A tyrosine lies on a long helix of the target, a phage tail assembly chaperone, flanked by a leucine, an alanine and a tryptophan. The starting design, a 66-residue minibinder, lays its first helix along this surface, with its second helix adding contacts alongside. All structures and binding outcomes here are computational estimates, and none has been measured.

Target sequence: MAKFKLIQKPTFKAPVMIGRAGYDAEKVVFEFKYLDRTALADLYTNWNERHEDLSKQIGEMDLKAFTAAQIDLQADQLLAVVVGWDIEEKFTPENVRILVNSISSAPKAVLDAYAEAFNEARQGNS

Starting binder: MKEKREKEEEQAIIIPKYIAFLKEWIELMEKQLGPDEAEKLEKRFEALIEEVRKKYEEFERKEEEQ

Co-folded model of the target and the binder:
């Protein structure tokens, strides 16, 4: 009897358009974790708490502190769902932070691509 | 005196950037988890966003009155 698998592949790849100031946007392939509903809910609960903590501290921050907190949160968001990338530099927490710090549009572009890939998988059309 | 003006200028930059950052987060939440979760998040942060917005408006008003 052939078994239907409840557990999907642990990762999937999707292209992300990443732009740099003064350059055309480049297509970079990212490898993402597949997370089930419970795992996503847990992850987003943690990120919501981080956003709430940031909102309570904003009046005490200078621009440097706010910028660092934003970068840290965005880097953690990427590290939570990305497991690899087609970039010359190795996929490491340090290099993810460099990406976020250097290309301010990258976190949104990556996370948007993550969400869109789930929607495309639902359609199943190729 | 000069430092006070620099702090005020930084808060004028930080506050709008934070509001935009939080709104982007709510939008991502809607894409990833659907509108129900995004609405819960929006309500949760509504008071915080309003408090930050009021602080920014108070700051602008004091500047104008001298």
């Amino acid at each position: 009897m052939a078994k239907f698998k409840l557990i999907q592949k642990p990762t999937f790849k999707a292209p992300v358009m990443i732009g740099r100031a003064g350059y055309d946007a480049e297509k970079v392939v990212f490898e993402f974790k597949y997370l089930d509903r419970t795992a996503l809910a847990d992850l987003y609960t943690n990120w919501n708490e981080r956003h709430e903590d940031l909102s309570k501290q904003i009046g005490e921050m200078d621009l440097k502190a706010f910028t660092a907190a934003q970068i840290d949160l965005q880097a953690d968001q990427l590290l939570a769902v990305v497991v690899g990338w087609d970039i010359e530099e190795k996929f490491t927490p340090e290099n993810v932070r460099i990406l976020v710090n250097s290309i301010s549009s990258a976190p949104k572009a990556v996370l948007d691509a993550y969400a869109e890939a789930f929607n495309e998988a639902r359609q199943g059309n190729s | 005196m000069k430092e006070k003006r620099e702090k005020e200028e930084e808060q004028a930059i930080i506050i709008p950037k934070y509001i935009a950052f939080l709104k982007e987060w709510i939008e991502l939440m809607e894409k990833q988890l659907g509108p129900d979760e995004a609405e819960k998040l929006e309500k949760r942060f509504e008071a915080l966003i309003e408090e930050v917005r009021k602080k920014y408006e108070e700051f602008e008003r004091k500047e104008e009155e001298q």

Each candidate is compared with the parent sequence, the best design so far. Replacements always refer to the binder.

## Candidate 1

We begin with p.Glu24Asp/p.Leu33Phe, both in the first helix. Glu24 rests against target Lys108, and Leu33 against target Tyr44. The candidate is superior by the score and becomes the parent sequence. Asp24 keeps the same neighbour, while Phe33 extends to target Leu40 and Ala41 as well. The ring probably buries more of this nonpolar patch, although the two replacements are not separated.

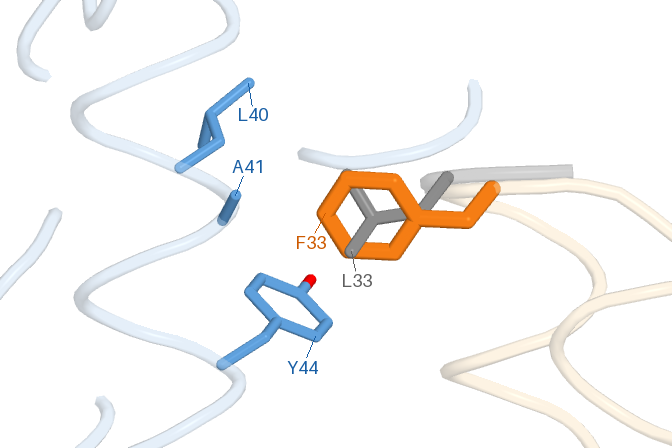
Replacement p.Leu33Phe beside target Leu40, Ala41 and Tyr44, with the old side chain gray, the new one orange and target residues blue. The close-ups each come from a single predicted structure, whose polar contacts are dashed; the text goes by what most predictions agree on, which may be fewer bonds.

## Candidate 2

In p.Gln11Thr/p.Trp25Asn, the outgoing glutamine hydrogen-bonds to the target backbone at Ile58 and Met61. The tryptophan contacts target Tyr44, Trp47, Asn48 and His51. The score is essentially unchanged, and the parent stays. Thr11 has no stable partner, while Asn25 keeps His51 and a hydrogen bond to Asn48. The contacts do not explain why such losses cost so little.

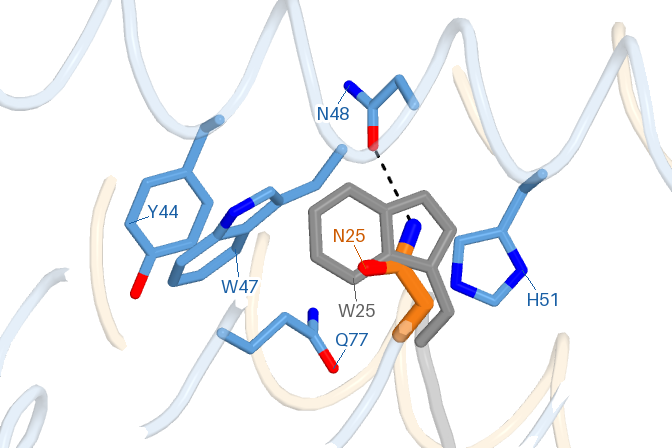
Replacement p.Trp25Asn near target Tyr44, Trp47, Asn48 and His51.

## Candidate 3

Next, p.Asp24Glu/p.Phe33Thr alters the acid beside target Lys108 and the ring covering target Leu40, Ala41 and Tyr44. By the score it is inferior, and it is dropped. Glu24 still meets Lys108, but Thr33 reaches only Tyr44. A short, partly polar side chain probably leaves too much of the patch uncovered.

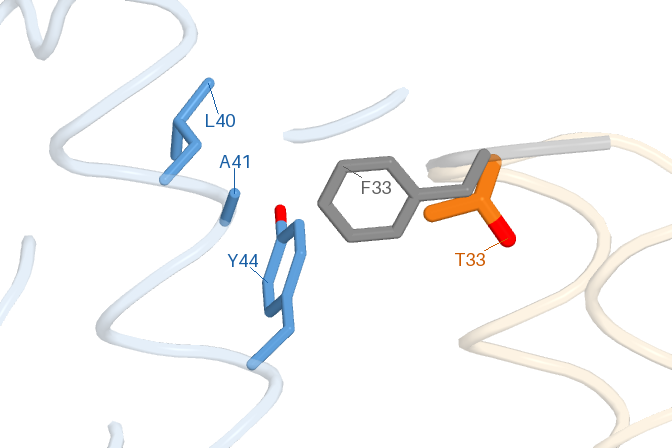
Replacement p.Phe33Thr near target Leu40, Ala41 and Tyr44.

## Candidate 4

The pair p.Phe21Glu/p.Phe45Ala removes a ring from each helix. Phe21 sits among target His51, Leu54, Gln70, Leu73 and Gln74, and Phe45 lies against target His51 and Glu52. The score is comparable, so the parent is kept. Glu21 hydrogen-bonds to target Gln70, and Ala45 only grazes target Asn48. New polar contacts, including a salt bridge from binder Glu37 to target Arg37, may offset the lost packing.

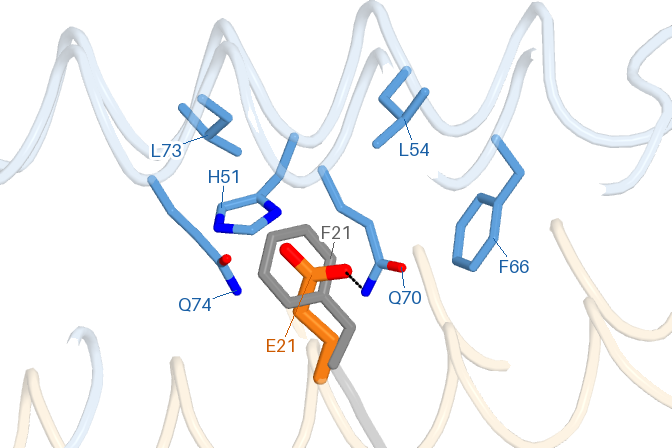
Replacement p.Phe21Glu among target His51, Leu54, Gln70, Leu73 and Gln74.

## Candidate 5

In p.Ile13Phe/p.Phe33Leu/p.Leu48Gly, Ile13 starts out brushing target Leu63, Phe33 covers the patch around target Tyr44, and Leu48 meets target Ser55. This combination is inferior by the score and is set aside. Phe13 settles against Leu63, but Leu33 and Gly48 hardly reach the target. Lost coverage is a likely cause, and glycine also tends to destabilize helices.

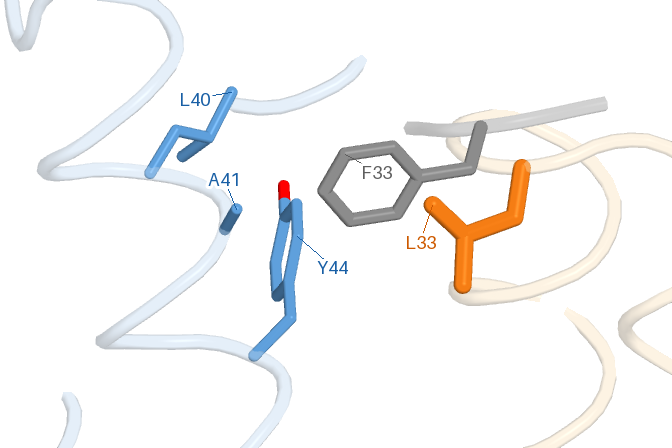
Replacement p.Phe33Leu beside target Leu40, Ala41 and Tyr44.

## Candidate 6

Now consider p.Leu28Trp/p.Lys31Arg/p.Phe33Lys. Leu28 contacts target Tyr44 and Leu111, Lys31 forms a salt bridge with target Glu116, and Phe33 covers its nonpolar patch. The score marks this candidate as far inferior, and the parent stands. No reliable binding arrangement is predicted, so new contacts cannot be read. Crowding at 28 and a charge at 33 are both plausible causes.

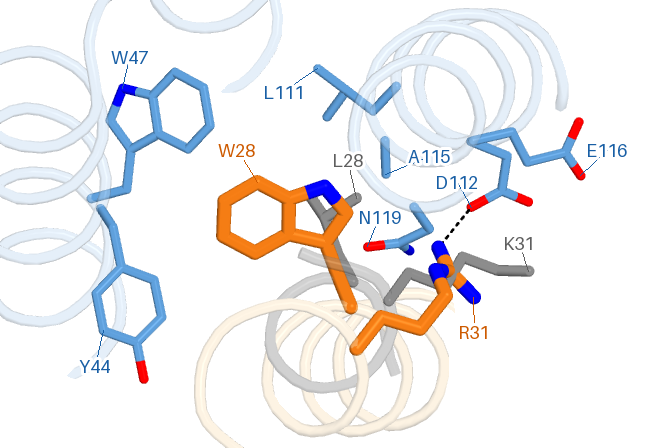
Replacements p.Leu28Trp/p.Lys31Arg near target Tyr44, Trp47, Leu111, Asp112 and Glu116.

## Candidate 7

With p.Trp25Met/p.Gln32Lys/p.Arg44Lys, three polar links are involved: Trp25 to target Asn48, Gln32 to target Tyr44, and binder Arg44 to target Glu52. The result, far inferior by the score, is discarded. Lys44 preserves the salt bridge, but both hydrogen bonds disappear. Lys32 now lies among target Leu40, Tyr44 and Phe118, where its charge may be costly to bury.

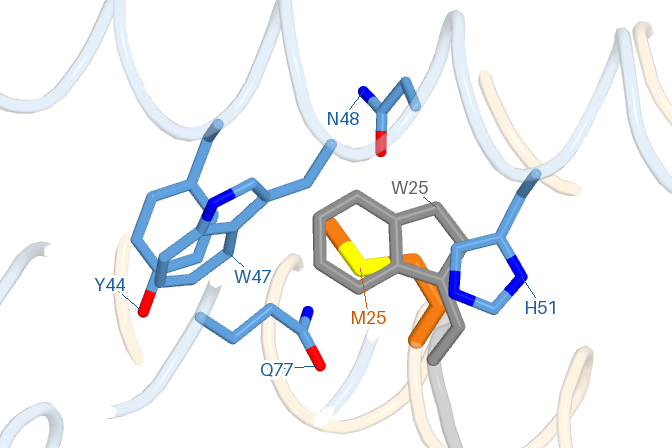
Replacement p.Trp25Met near target Tyr44, Trp47, Asn48 and His51.

## Candidate 8

In p.Ile15Lys/p.Lys17Ile/p.Phe45Tyr, Ile15 has no lasting target contact, Lys17 leans on target Phe66, and Phe45 meets target His51 and Glu52. The score is superior, and all three replacements carry forward. Lys15 remains away from the target, Ile17 gives Phe66 a fully nonpolar partner, and Tyr45 hydrogen-bonds to target Asn48. Either of the latter two could help, as could a new salt bridge from binder Asp24 to target Lys108.

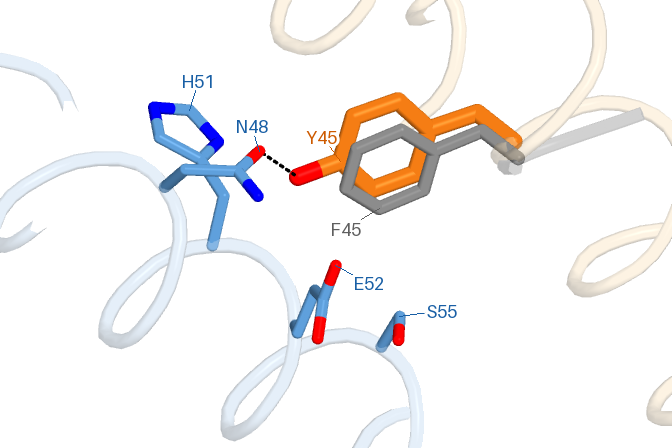
Replacement p.Phe45Tyr beside target Asn48, His51, Glu52 and Ser55.

## Candidate 9

Two side chains grow in p.Met29Trp/p.Phe33Trp. Both already touch target Tyr44, and Phe33 also reaches target Leu40 and Ala41. Superior by the score, this candidate becomes the parent sequence. Trp29 adds target Asn48, while Trp33 keeps all three neighbours. The broad indole rings probably cover the surface around Tyr44 more completely, though their separate shares are unknown.

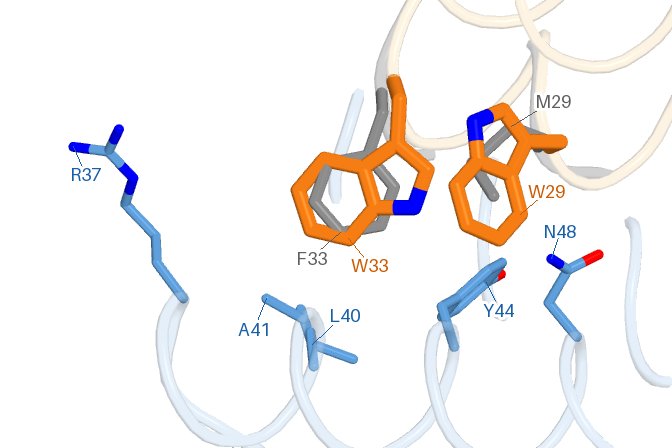
Replacements p.Met29Trp/p.Phe33Trp near target Leu40, Ala41, Tyr44 and Asn48.

## Candidate 10

In p.Gln32His/p.Tyr45Glu, Gln32 gives up its place hydrogen-bonding to target Tyr44, and Tyr45 its place against target Asn48, His51 and Glu52. By the score the pair is far inferior, and the parent remains. His32 keeps the hydrogen bond and gains neighbours, whereas Glu45 has only a hydrogen bond to target Ser55. Since alanine was tolerated at 45 in candidate 4, repulsion from target Glu52 may matter more than the missing ring. His32 could also contribute.

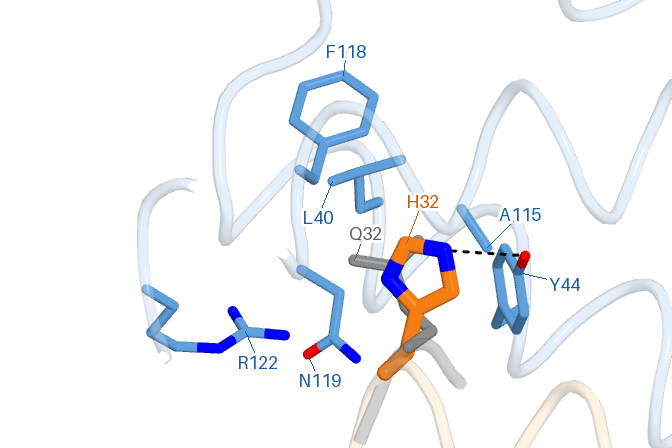
Replacement p.Gln32His among target Leu40, Tyr44, Ala115 and Phe118.

## Candidate 11

The replacements p.Trp33Leu/p.Arg44Asn shorten the residue covering target Leu40, Ala41 and Tyr44 and the one paired with target Glu52. The candidate proves far inferior by the score and is not kept. Leu33 retains only Tyr44, and Asn44 scarcely reaches Glu52. Losing nonpolar coverage and a salt bridge together probably accounts for the drop.

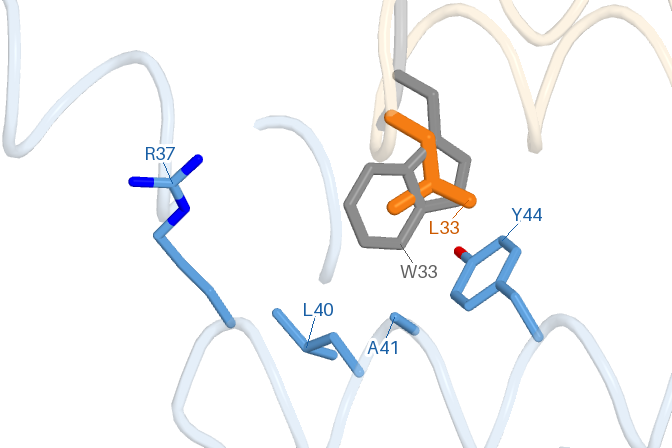
Replacement p.Trp33Leu near target Arg37, Leu40, Ala41 and Tyr44.

## Candidate 12

Next is p.Tyr18Phe/p.Trp25Met/p.Leu28Arg. Tyr18 hydrogen-bonds to target Ser55 and contacts target Ile58 and Phe66, while Trp25 and Leu28 both meet target Tyr44. The score is inferior, leaving the parent in place. Phe18 packs widely but cannot make the hydrogen bond, and neither Met25 nor Arg28 touches Tyr44. A new salt bridge from Arg28 to target Asp112 apparently does not compensate.

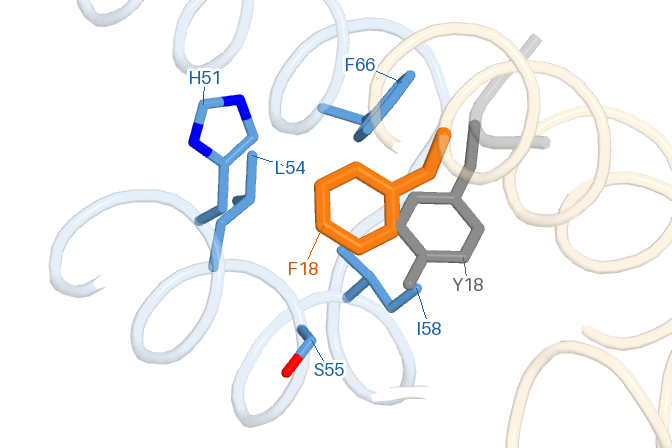
Replacement p.Tyr18Phe among target His51, Leu54, Ser55, Ile58 and Phe66.

## Candidate 13

In p.Trp25Met/p.Trp29Gln/p.Glu51Lys, both outgoing tryptophans contact target Tyr44 and Asn48, while Glu51 has no consistent partner. This candidate is inferior by the score and goes no further. The binder shifts, and Lys51 reaches target Ser55 and Ile58. Met25 meets target Trp47 and His51, and Gln29 hydrogen-bonds to Asn48. Neither covers Tyr44, a plausible cost, although the shift complicates the interpretation.

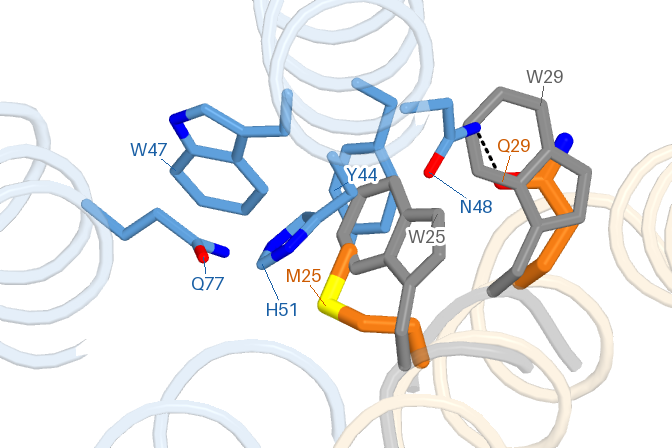
Replacements p.Trp25Met/p.Trp29Gln near target Tyr44, Trp47, Asn48 and His51.

## Candidate 14

With p.Phe21Glu/p.Trp33Phe, we change the ring beside target Leu54 and Leu73 and the one over target Leu40, Ala41 and Tyr44. By the score the outcome is inferior, so the parent holds. Glu21 trades its packing for a hydrogen bond to target Gln74, and Phe33 misses Leu40. Glu21 was tolerated in candidate 4, which casts suspicion on the smaller ring at 33, though the background differs.

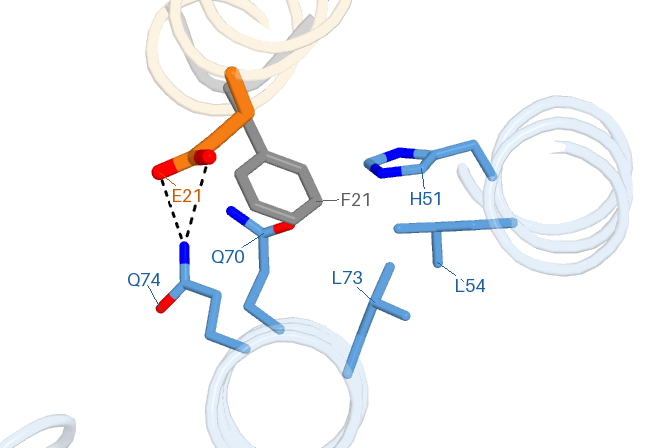
Replacement p.Phe21Glu near target His51, Leu54, Gln70, Leu73 and Gln74.

## Candidate 15

The pair p.Gln11Asn/p.Arg44Ala affects hydrogen bonds to the target backbone at Ile58 and Met61, and the salt bridge to target Glu52. The score is far inferior, and the candidate is dropped. The prediction offers no dependable placement for the binder. Because threonine was tolerated at 11, the loss of binder Arg44 is the likelier cause.

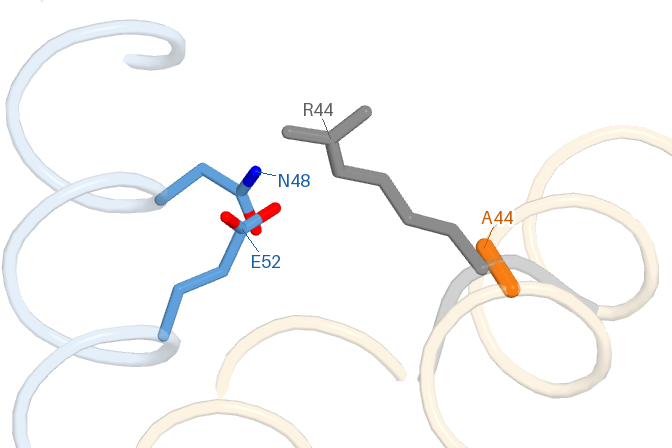
Replacement p.Arg44Ala near target Asn48 and Glu52, with the variant laid onto the parent's pose.

## Candidate 16

In p.Gln11Trp/p.Tyr18His, the outgoing residues again make hydrogen bonds, Gln11 to the target backbone and Tyr18 to target Ser55. The score is about level, and the parent is retained. Trp11 lies against target Ile58 and Gly59, perhaps substituting packing for polar contacts. His18 keeps the bond to Ser55 and the contacts with Ile58 and target Phe66, suggesting that another polar ring can serve here.

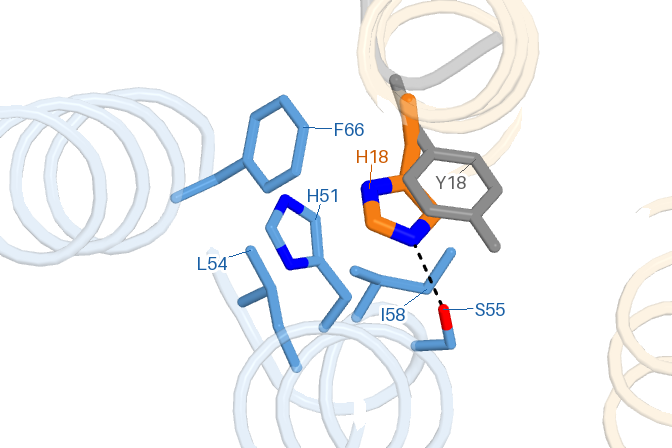
Replacement p.Tyr18His among target Leu54, Ser55, Ile58 and Phe66.

## The resulting design

The best design overall is candidate 9, carrying p.Ile15Lys/p.Lys17Ile/p.Glu24Asp/p.Met29Trp/p.Leu33Trp/p.Phe45Tyr. It is far superior to the start by the score, and its interface is predicted with confidence.

Final binder: MKEKREKEEEQAIIKPIYIAFLKDWIELWEKQWGPDEAEKLEKRYEALIEEVRKKYEEFERKEEEQ

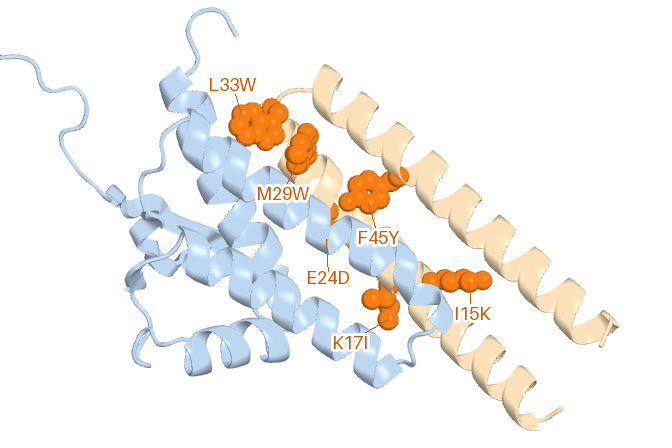
The final complex, with the target pale blue, the binder pale orange and side chains that differ from the start as orange spheres.

## What the predictions favor

The most consistent preference is for a large aromatic at binder position 33, covering target Leu40, Ala41 and Tyr44. The best design surrounds Tyr44 further with Trp25, Leu28, Trp29 and Gln32. Every candidate with methionine at 25 is inferior, yet one with asparagine holds level, so that tryptophan is not clearly essential.

On the second helix, the predictions favor arginine at 44 opposite target Glu52 and tyrosine at 45 beside target Asn48. Even lysine at 44 appears only in a far inferior candidate. Near target Phe66, they favor a nonpolar residue at 17 and a hydrogen-bonding ring at 18. Position 11 appears fairly permissive, and the evidence at 21 is mixed.

The choices to avoid are small or charged residues at 33, tryptophan or arginine at 28, lysine or histidine at 32, short neutral residues at 44, and an acid at 45. Every candidate combines replacements, so these preferences remain inferences about predicted binding.